Variants of a minibinder against the Stonin-1 SHD domain

The starting design is an 87-residue minibinder whose three helices lie against the SHD domain of mouse Stonin-1.

Starting design: MKTKEELIQEDLFEVKASLEYKVKRLSALIEYIEELNDGGKDETIERIIRRFKKARKFAEDILEAYKYFDDDEDFIEFAKSEQRGFN

Target: GWSFMLRIPEKKNMMSSRQWGPIFLKVLPGGILQMYYEKGLEKPFKEFQLDPHCRLSEPKLENFSMAGKIHTVKVEHVSYSEKRKYHAKTEVVHEPEVEQMLKLGSTEHRDFLEFLTTVEEELIKLPATAKPKN

Co-folded model of the target and the binder:
Amino acid sequence: GWSFMLRIPEKKNMMSSRQWGPIFLKVLPGGILQMYYEKGLEKPFKEFQLDPHCRLSEPKLENFSMAGKIHTVKVEHVSYSEKRKYHAKTEVVHEPEVEQMLKLGSTEHRDFLEFLTTVEEELIKLPATAKPKN
Amino acid sequence: MKTKEELIQEDLFEVKASLEYKVKRLSALIEYIEELNDGGKDETIERIIRRFKKARKFAEDILEAYKYFDDDEDFIEFAKSEQRGFN
Repeated sequence: GWSFMLRIPEKKNMMSSRQWGPIFLKVLPGGILQMYYEKGLEKPFKEFQLDPHCRLSEPKLENFSMAGKIHTVKVEHVSYSEKRKYHAKTEVVHEPEVEQMLKLGSTEHRDFLEFLTTVEEELIKLPATAKPKN
Repeated sequence: MKTKEELIQEDLFEVKASLEYKVKRLSALIEYIEELNDGGKDETIERIIRRFKKARKFAEDILEAYKYFDDDEDFIEFAKSEQRGFN
């Protein structure tokens, strides 16, 4: 596990400033991200189960007025819409639809890279599946 | 209502797209980390690069194996089986 930061999005109030909340972050086998308010707690306040359609965004080093420089990455969920109208027996071009699920950060670049590696390894173990049948 | 063949083609697309994205993403991450390393000898960072390269090679090998399958459904099951066994 690592000392990390979680970006706090305000779905109800777009006028409030977004903040970084300190967390202790674990990645469990099977792609389970666990977020604790501090190290040593028995239960996480938030869990996120990676599925085969999740991905990590491009990592960035961002500068925040209050928090300083933070290595950041998003956990995203991607779905594809099929464009049947233009199907011509050639490979169909599908448009990705991307939803941000989490935004995470660290001031420690080694911890940040270790997290990225761990998540990418867990993601590759999750076989992709099509949507459920109607 | 989708036919069985349509469902197989959707699965095939999802498997290939996921693996192709992984190759592209891991390549970008490797470049990013190698630029930060700037000829350095940091053992921890070098180990991380090797782990990314291993994951990329794994995805590339599955994609390359597609050409050896006559049946798309067989490839889909092969890819799923290999991914579950990744270490």

Helix 1 runs from the target loop at T129 and A130 to the stretch from R55 to P59. Helix 2 rests on the target helix bearing L113, T117 and I124, and helix 3 meets target P127. All structures and binding outcomes here are computed, not measured. Each mutant is made from the best design so far, the incumbent, and compared with it.

1. What does D11Y/A59L/Q83M do? Binder D11 hydrogen-bonds to the backbone of target A130, A59 grazes target I124, and Q83 bonds to the I124 backbone while resting on target K125 and P127. Predicted affinity is lower. Y11 now lies on target T129, L59 on I124 and M83 on P127 alone. The new packing may not repay the lost hydrogen bonds, though no single change can be blamed.

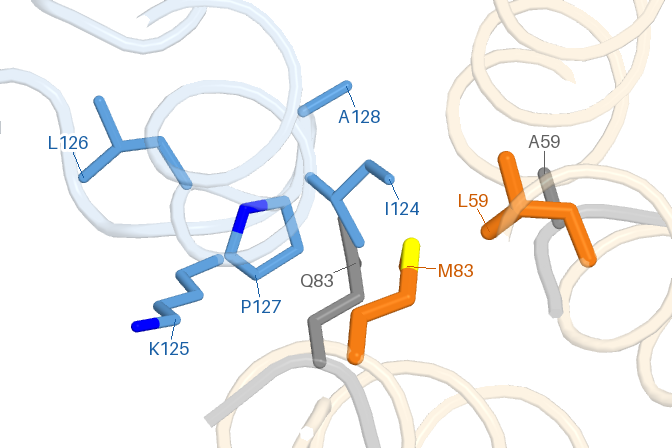
Q83M and A59L near target I124, K125 and P127, with old side chains in gray, new ones in orange and target residues in blue. Each close-up shows one of several predicted models, with close polar atoms joined by dashes; a bond that most other predictions lack is treated as absent in the text.

2. Binder V15 only brushes target A128, A17 has no steady partner, and R84 leans on target P127. How does V15Y/A17L/R84Q fare? Predicted binding is about the same, and the starting design stays. Y15 settles on target A128 and L17 on target Y80, while Q84 lets go of P127, so gains and losses may cancel.

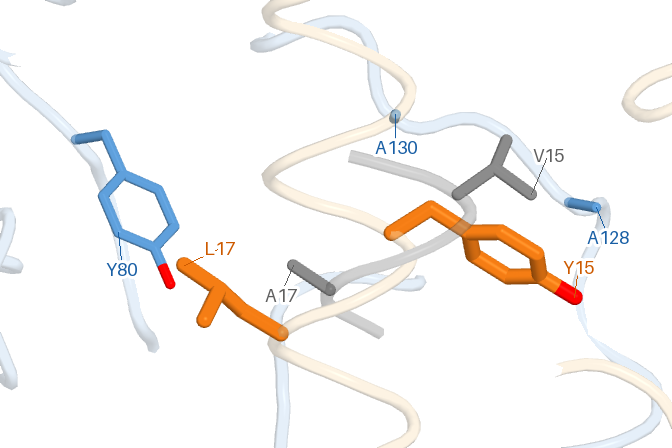
V15Y and A17L with target Y80, A128 and A130.

3. F58, in binder helix 2, sits against target I124. What follows from F58W? The predicted loss is large. The mutant cannot be placed reliably on the target, so there are no new contacts to read. A plausible inference is that tryptophan's double ring is too bulky for the space phenylalanine fills.

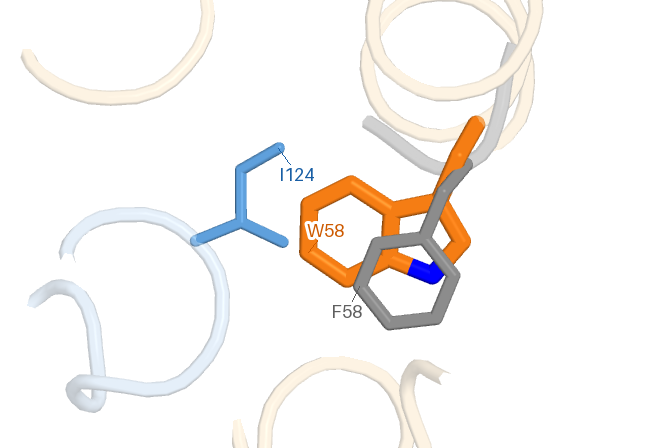
F58W beside target I124.

4. What about E14F/S18E/Q83M, where binder E14 rests on target T129, S18 skims A128, and Q83 engages I124, K125 and P127? Predicted affinity is much lower. F14 spreads over target Y80, H94 and A130 to P132, E18 hardly reaches target P52 to C54, and M83 moves to A128. Binder K80 also leaves target P127. The larger side chains on helix 1 may shift how the whole binder sits.

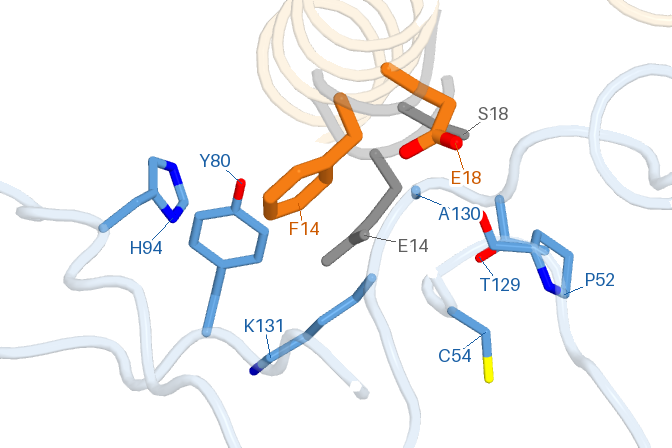
E14F and S18E among target P52, C54, Y80, H94 and T129 to K131.

5. Binder D11 and Q83 bond to the target backbone at A130 and I124, and Y32 lies on target P59. What is the effect of D11Y/Y32F/Q83W? The predicted effect is strongly negative, and no dependable bound arrangement emerges. Replacing hydrogen-bonding side chains with big rings could disturb the fit, but the contacts cannot say which change matters.

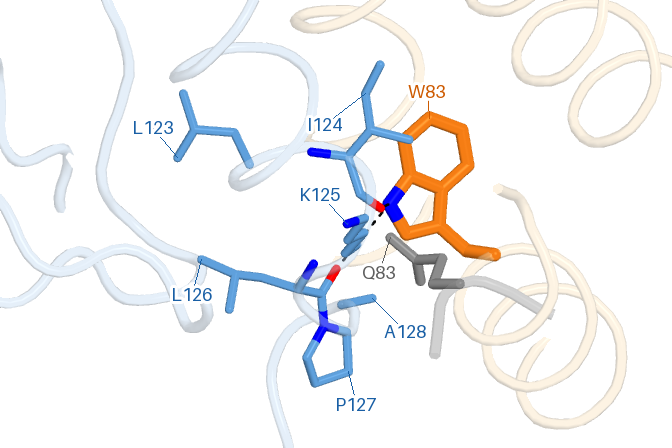
Q83W with target L123 to A128.

6. In helix 1, A17 lacks a steady contact, R25 bonds to the backbone of target L56 and S57, and L29 touches target P59 and E120. Where does A17E/R25L/L29F lead? It brings a large predicted gain and becomes the incumbent. E17 meets target Y80, L25 lies on L56 and E58, and F29 fits among L56, P59, L116 and E120. Binder K22 also forms a salt bridge with target E120. This patch seems to reward nonpolar cover of its leucines and proline, although the three changes share the credit.

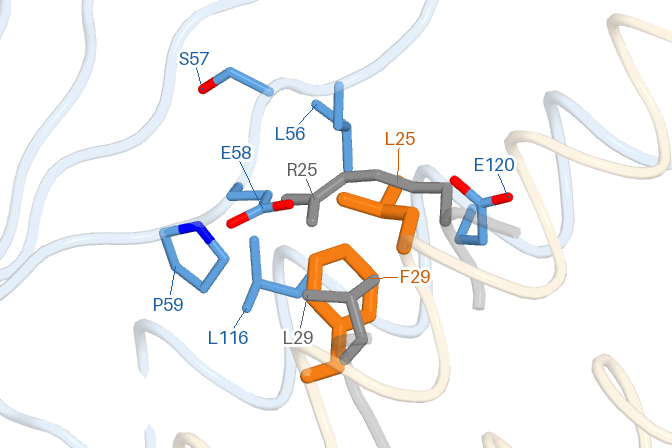
R25L and L29F against target L56 to P59, L116 and E120.

7. Binder A28 now rests against target E58. How does A28N compare? It is predicted to impair binding. N28 makes a hydrogen bond to E58, but binder F29 loses target L56 and E120, and Y32 no longer packs against target K60. The longer, polar side chain probably gains its bond at the expense of its neighbors' fit.

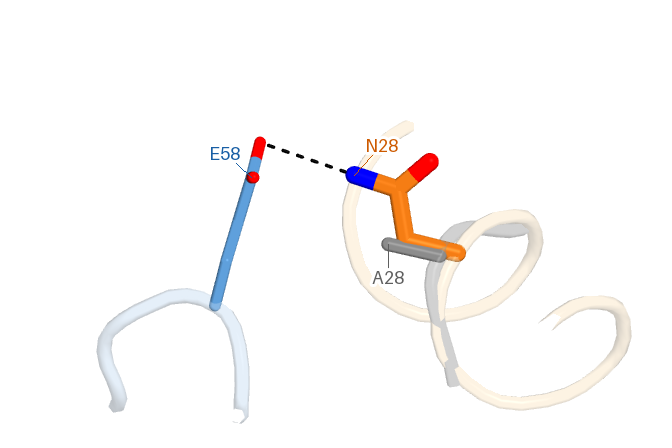
A28N next to target E58.

8. What happens with Y32F/R84F/F86Y? Binder Y32 sits among target P59, K60, H71, F112 and L113, hydrogen-bonding to H71 and the K60 backbone. R84 has only glancing contact around target P127, and F86 covers target E121, I124 and K125. The result is a predicted loss. F84 rests on P127 and binder Y86 keeps its predecessor's partners, while F32 retains most of its packing without the hydrogen bonds. The missing hydroxyl is a likely cause, though it is not tested alone.

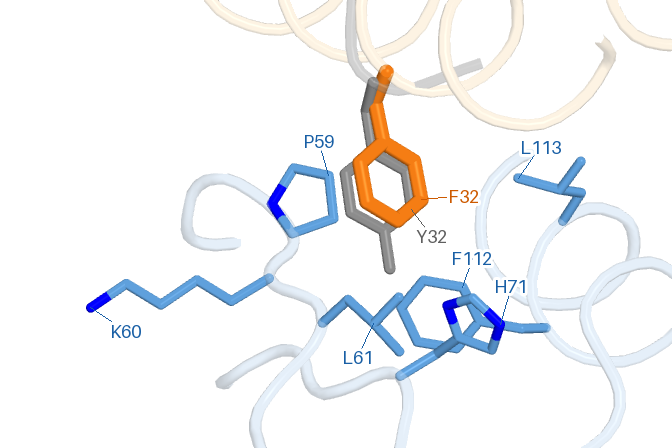
Y32F amid target P59, K60, L61, H71, F112 and L113.

9. K53, in helix 2, has no lasting contact with the target. What does reversing its charge with K53E do? Predicted affinity is slightly higher, and this mutant takes over as incumbent. E53 has no steady partner either, so the contacts do not explain the small difference.

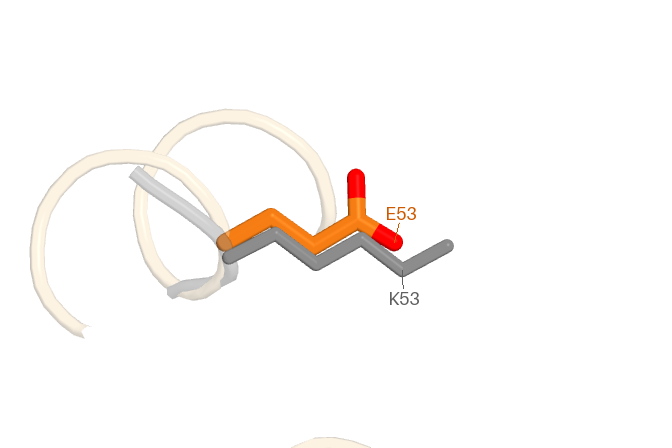
K53E, with no target residue near enough to draw.

10. Binder F29 touches target L56, P59, L116 and E120. What comes of F29L on its own? The predicted effect is negative. L29 holds only P59, and binder Y32 loses its bond to the backbone of target K60. The ring apparently spans the gap between the target's P59 loop and its helix in a way the smaller leucine does not.

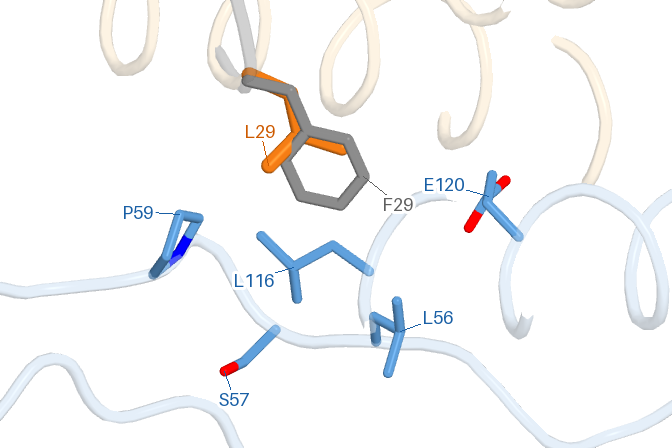
F29L with target L56, P59, L116 and E120.

11. How does D11E/Y21W/I76Y turn out? Binder D11 is just in reach of target T129, Y21 lies on target R55 and bonds to the L56 backbone, and I76 has no regular partner. Predicted affinity is far lower. E11 and Y76 bond to the target backbone at A130 and A128, and W21 keeps the tyrosine's contacts, while binder Q83 loses its bond to target I124. These contacts account poorly for so large a drop, though the added bulk may strain the fit.

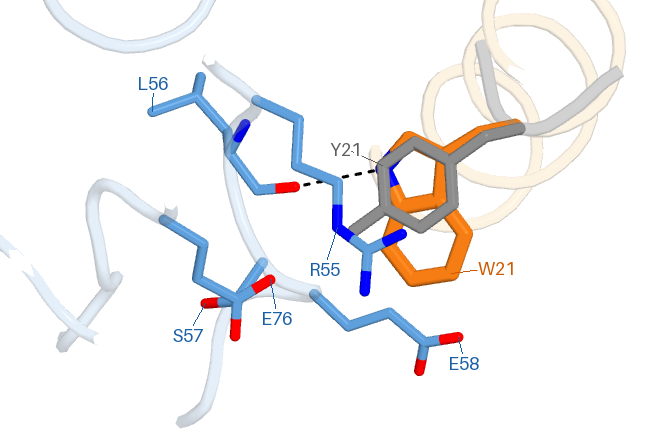
Y21W near target R55 to E58 and E76.

12. K4, early in helix 1, makes no steady contact. Does K4T matter? Predicted affinity is essentially unchanged, and the incumbent stays. T4 also has no settled partner, and although nearby binder residues pick up contacts, this position seems to contribute little.

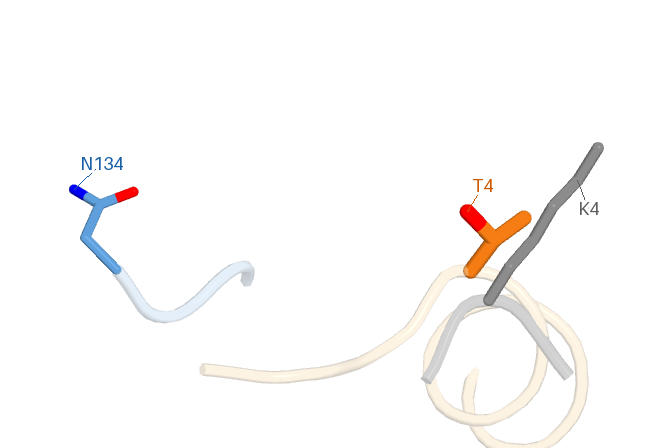
K4T with target N134.

13. D42, in the loop after helix 1, forms a salt bridge with target R110. What if D42N removes its charge? The predicted effect is neutral, so the change is not kept. N42 scarcely meets R110. The bridge may be worth little because water competes for both partners, as is common at the edge of an interface.

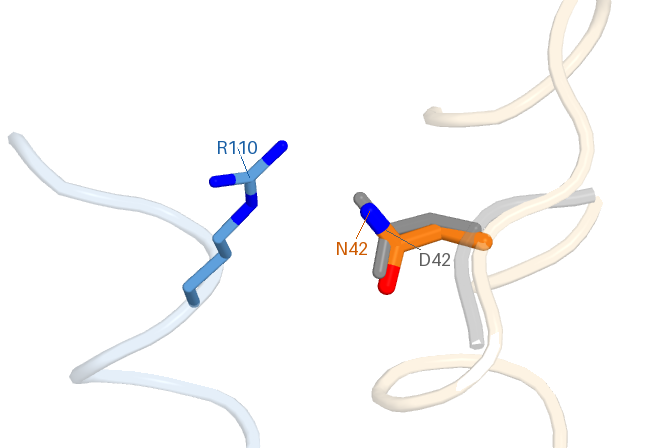
D42N beside target R110.

14. And K2N, at the binder's N terminus, where the lysine has no consistent partner? There is no clear predicted gain or loss, and the incumbent holds. N2 only grazes target E82 and K131, presumably too lightly to count.

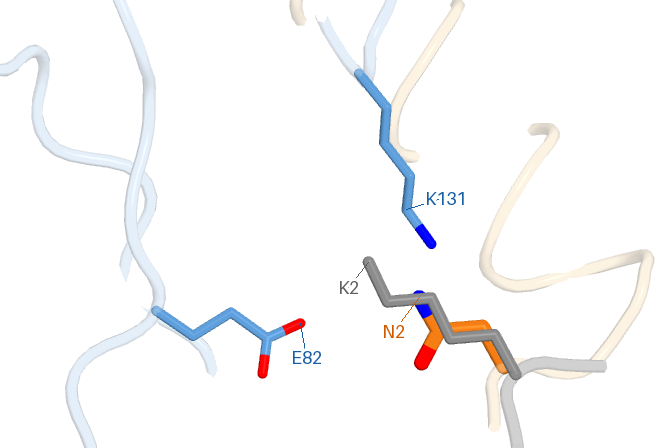
K2N with target E82 and K131.

15. Binder I33 presses on target L113, I45 lightly touches target H109, R110 and L113, and Q83 engages target I124 and P127. What should we expect from I33M/I45Q/Q83Y? It is predicted to impair binding severely, leaving no trustworthy model of the complex. The isoleucines may help hold the binder's first two helices together, or tyrosine may crowd position 83, but these possibilities cannot be separated.

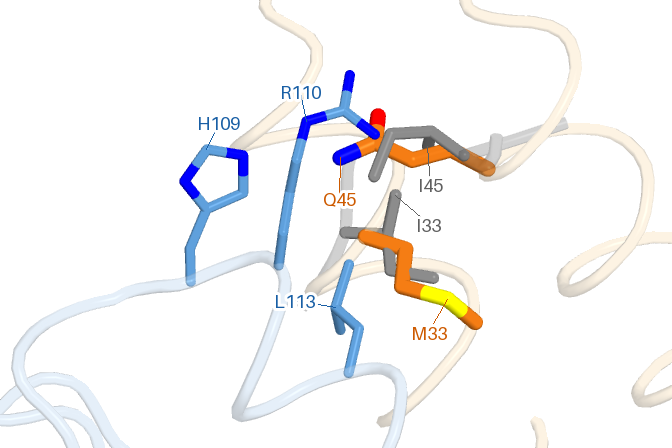
I45Q and I33M near target H109, R110 and L113.

16. What does L25Q/E73W/R84Q bring, given that binder L25 covers target L56 and E58, E73 has no stable contact, and R84 rests on target P127? A large predicted loss follows. Q25 touches L56 and bonds to its backbone but leaves E58, and binder F29 loses target L116. W73 finds no partner, and Q84 stays on P127. A polar residue at position 25 is the natural suspect, though an indirect effect of the other changes remains possible.

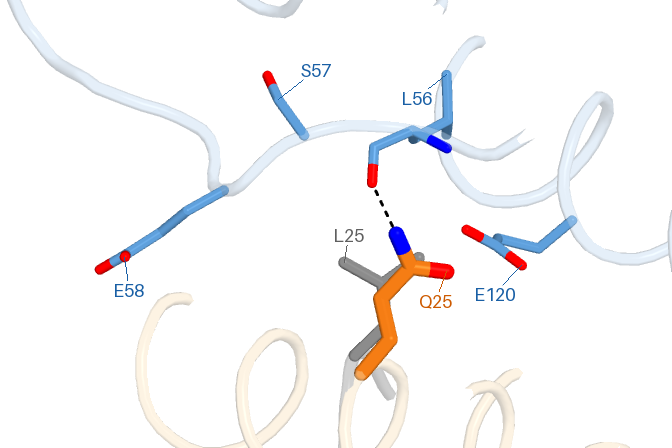
L25Q with target L56, S57, E58 and E120.

17. Binder D42 pairs with target R110, E73 has no fixed partner, and F86 lies across target E121, I124 and K125. How does D42Y/E73S/F86D do? Predicted affinity is much lower, and the binder's placement becomes uncertain. Aspartate at 86 would take nonpolar cover from I124 and bring negative charge toward E121, a reasonable explanation that this combined mutant cannot confirm.

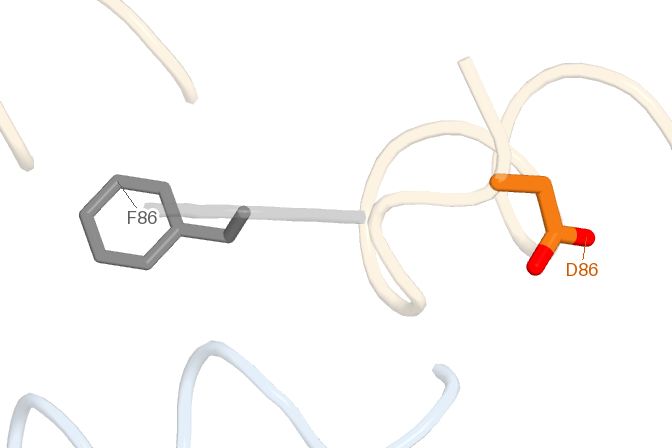
F86D, with the old binder laid onto the new pose and no target residue close enough to draw.

18. What about D11E/E14V/E53K? Binder D11 brushes target T129, E14 rests on it, and E53 has no steady contact. Predicted affinity is higher, making this the incumbent. E11 hydrogen-bonds to target T129 and the A130 backbone, and V14 nestles among target Y80, A128, T129 and A130. K53 remains unpartnered, and binder Q83 gives up its bond to target I124. Since E53K merely undoes a slight predicted gain, glutamate's longer reach and valine's compact nonpolar shape are the likelier contributors, though neither is isolated.

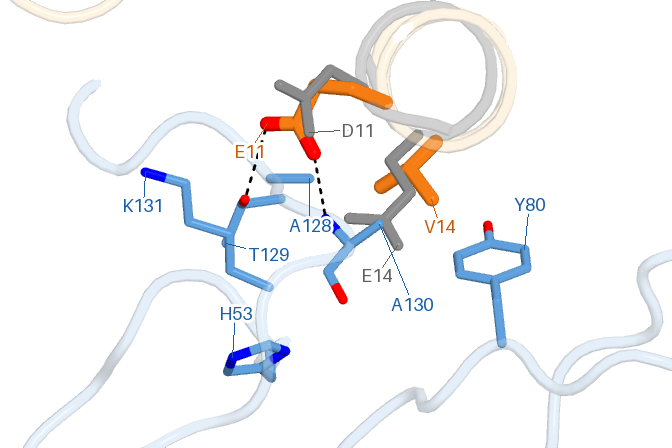
E14V and D11E with target H53, Y80 and A128 to K131.

19. Binder F13 lies on target Y80 and H94, F29 on L56, P59, L116 and E120, and L36 on H71. What results from F13V/F29L/L36M? Predicted binding is roughly level, and the incumbent remains. V13 keeps only H94, L29 keeps only P59, and M36 moves to target H109. Because F29L alone gives a predicted loss, its companions or the altered incumbent may compensate, but the contacts do not show how.

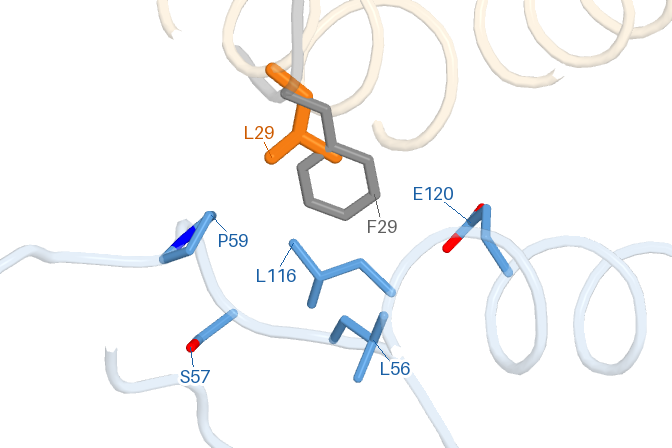
F29L among target L56, S57, P59, L116 and E120.

The best design overall is mutant 18, which carries D11E/E14V/A17E/R25L/L29F relative to the start. Its predicted affinity is far higher than the starting design's, and its interface is modelled with confidence.

Final design: MKTKEELIQEELFVVKESLEYKVKLLSAFIEYIEELNDGGKDETIERIIRRFKKARKFAEDILEAYKYFDDDEDFIEFAKSEQRGFN

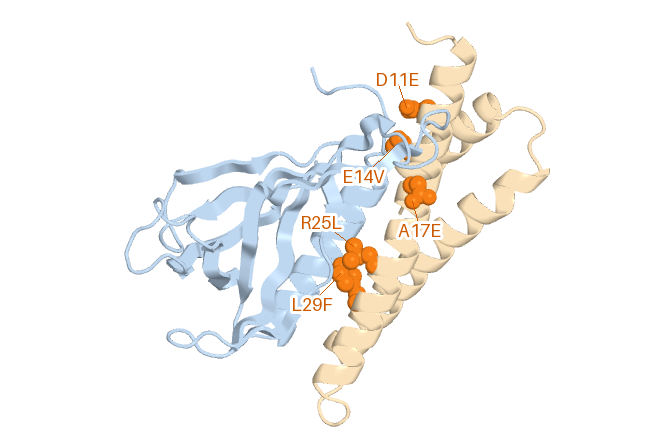
The whole final complex, with the target in pale blue, the binder in pale orange and side chains that differ from the start as orange spheres.

What, then, does this target want from a binder? The predictions favor a helix 1 that covers the patch around target L56, P59 and L116 with nonpolar side chains: leucine at 25 and phenylalanine at 29, although leucine at 29 is tolerated in one combination. Beside them they favor a small alanine at 28 and a tyrosine at 32, whose hydroxyl can bond to target H71 and the nearby backbone. Toward target Y80 and the loop from A128 to A130, the preferred set is glutamate at 11, valine at 14 and glutamate at 17, each supported only in combination with other changes.

Along the target helix, the favored design keeps nonpolar binder residues I33, I48 and F52 against target L113 to T117, and F58 and F86 against target I124. Single changes at binder positions 2, 4, 42 and 53 move predicted binding little. The predictions argue against tryptophan at 58 and asparagine at 28 and, less directly, against polar residues at 25 or 86. Every mutant that replaces binder Q83 with methionine or an aromatic residue also shows a predicted loss, even though the best design does without that glutamine's hydrogen bond. Above all, they favor preserving close packing, since a new hydrogen bond often accompanies lower predicted affinity when the neighboring fit is disturbed.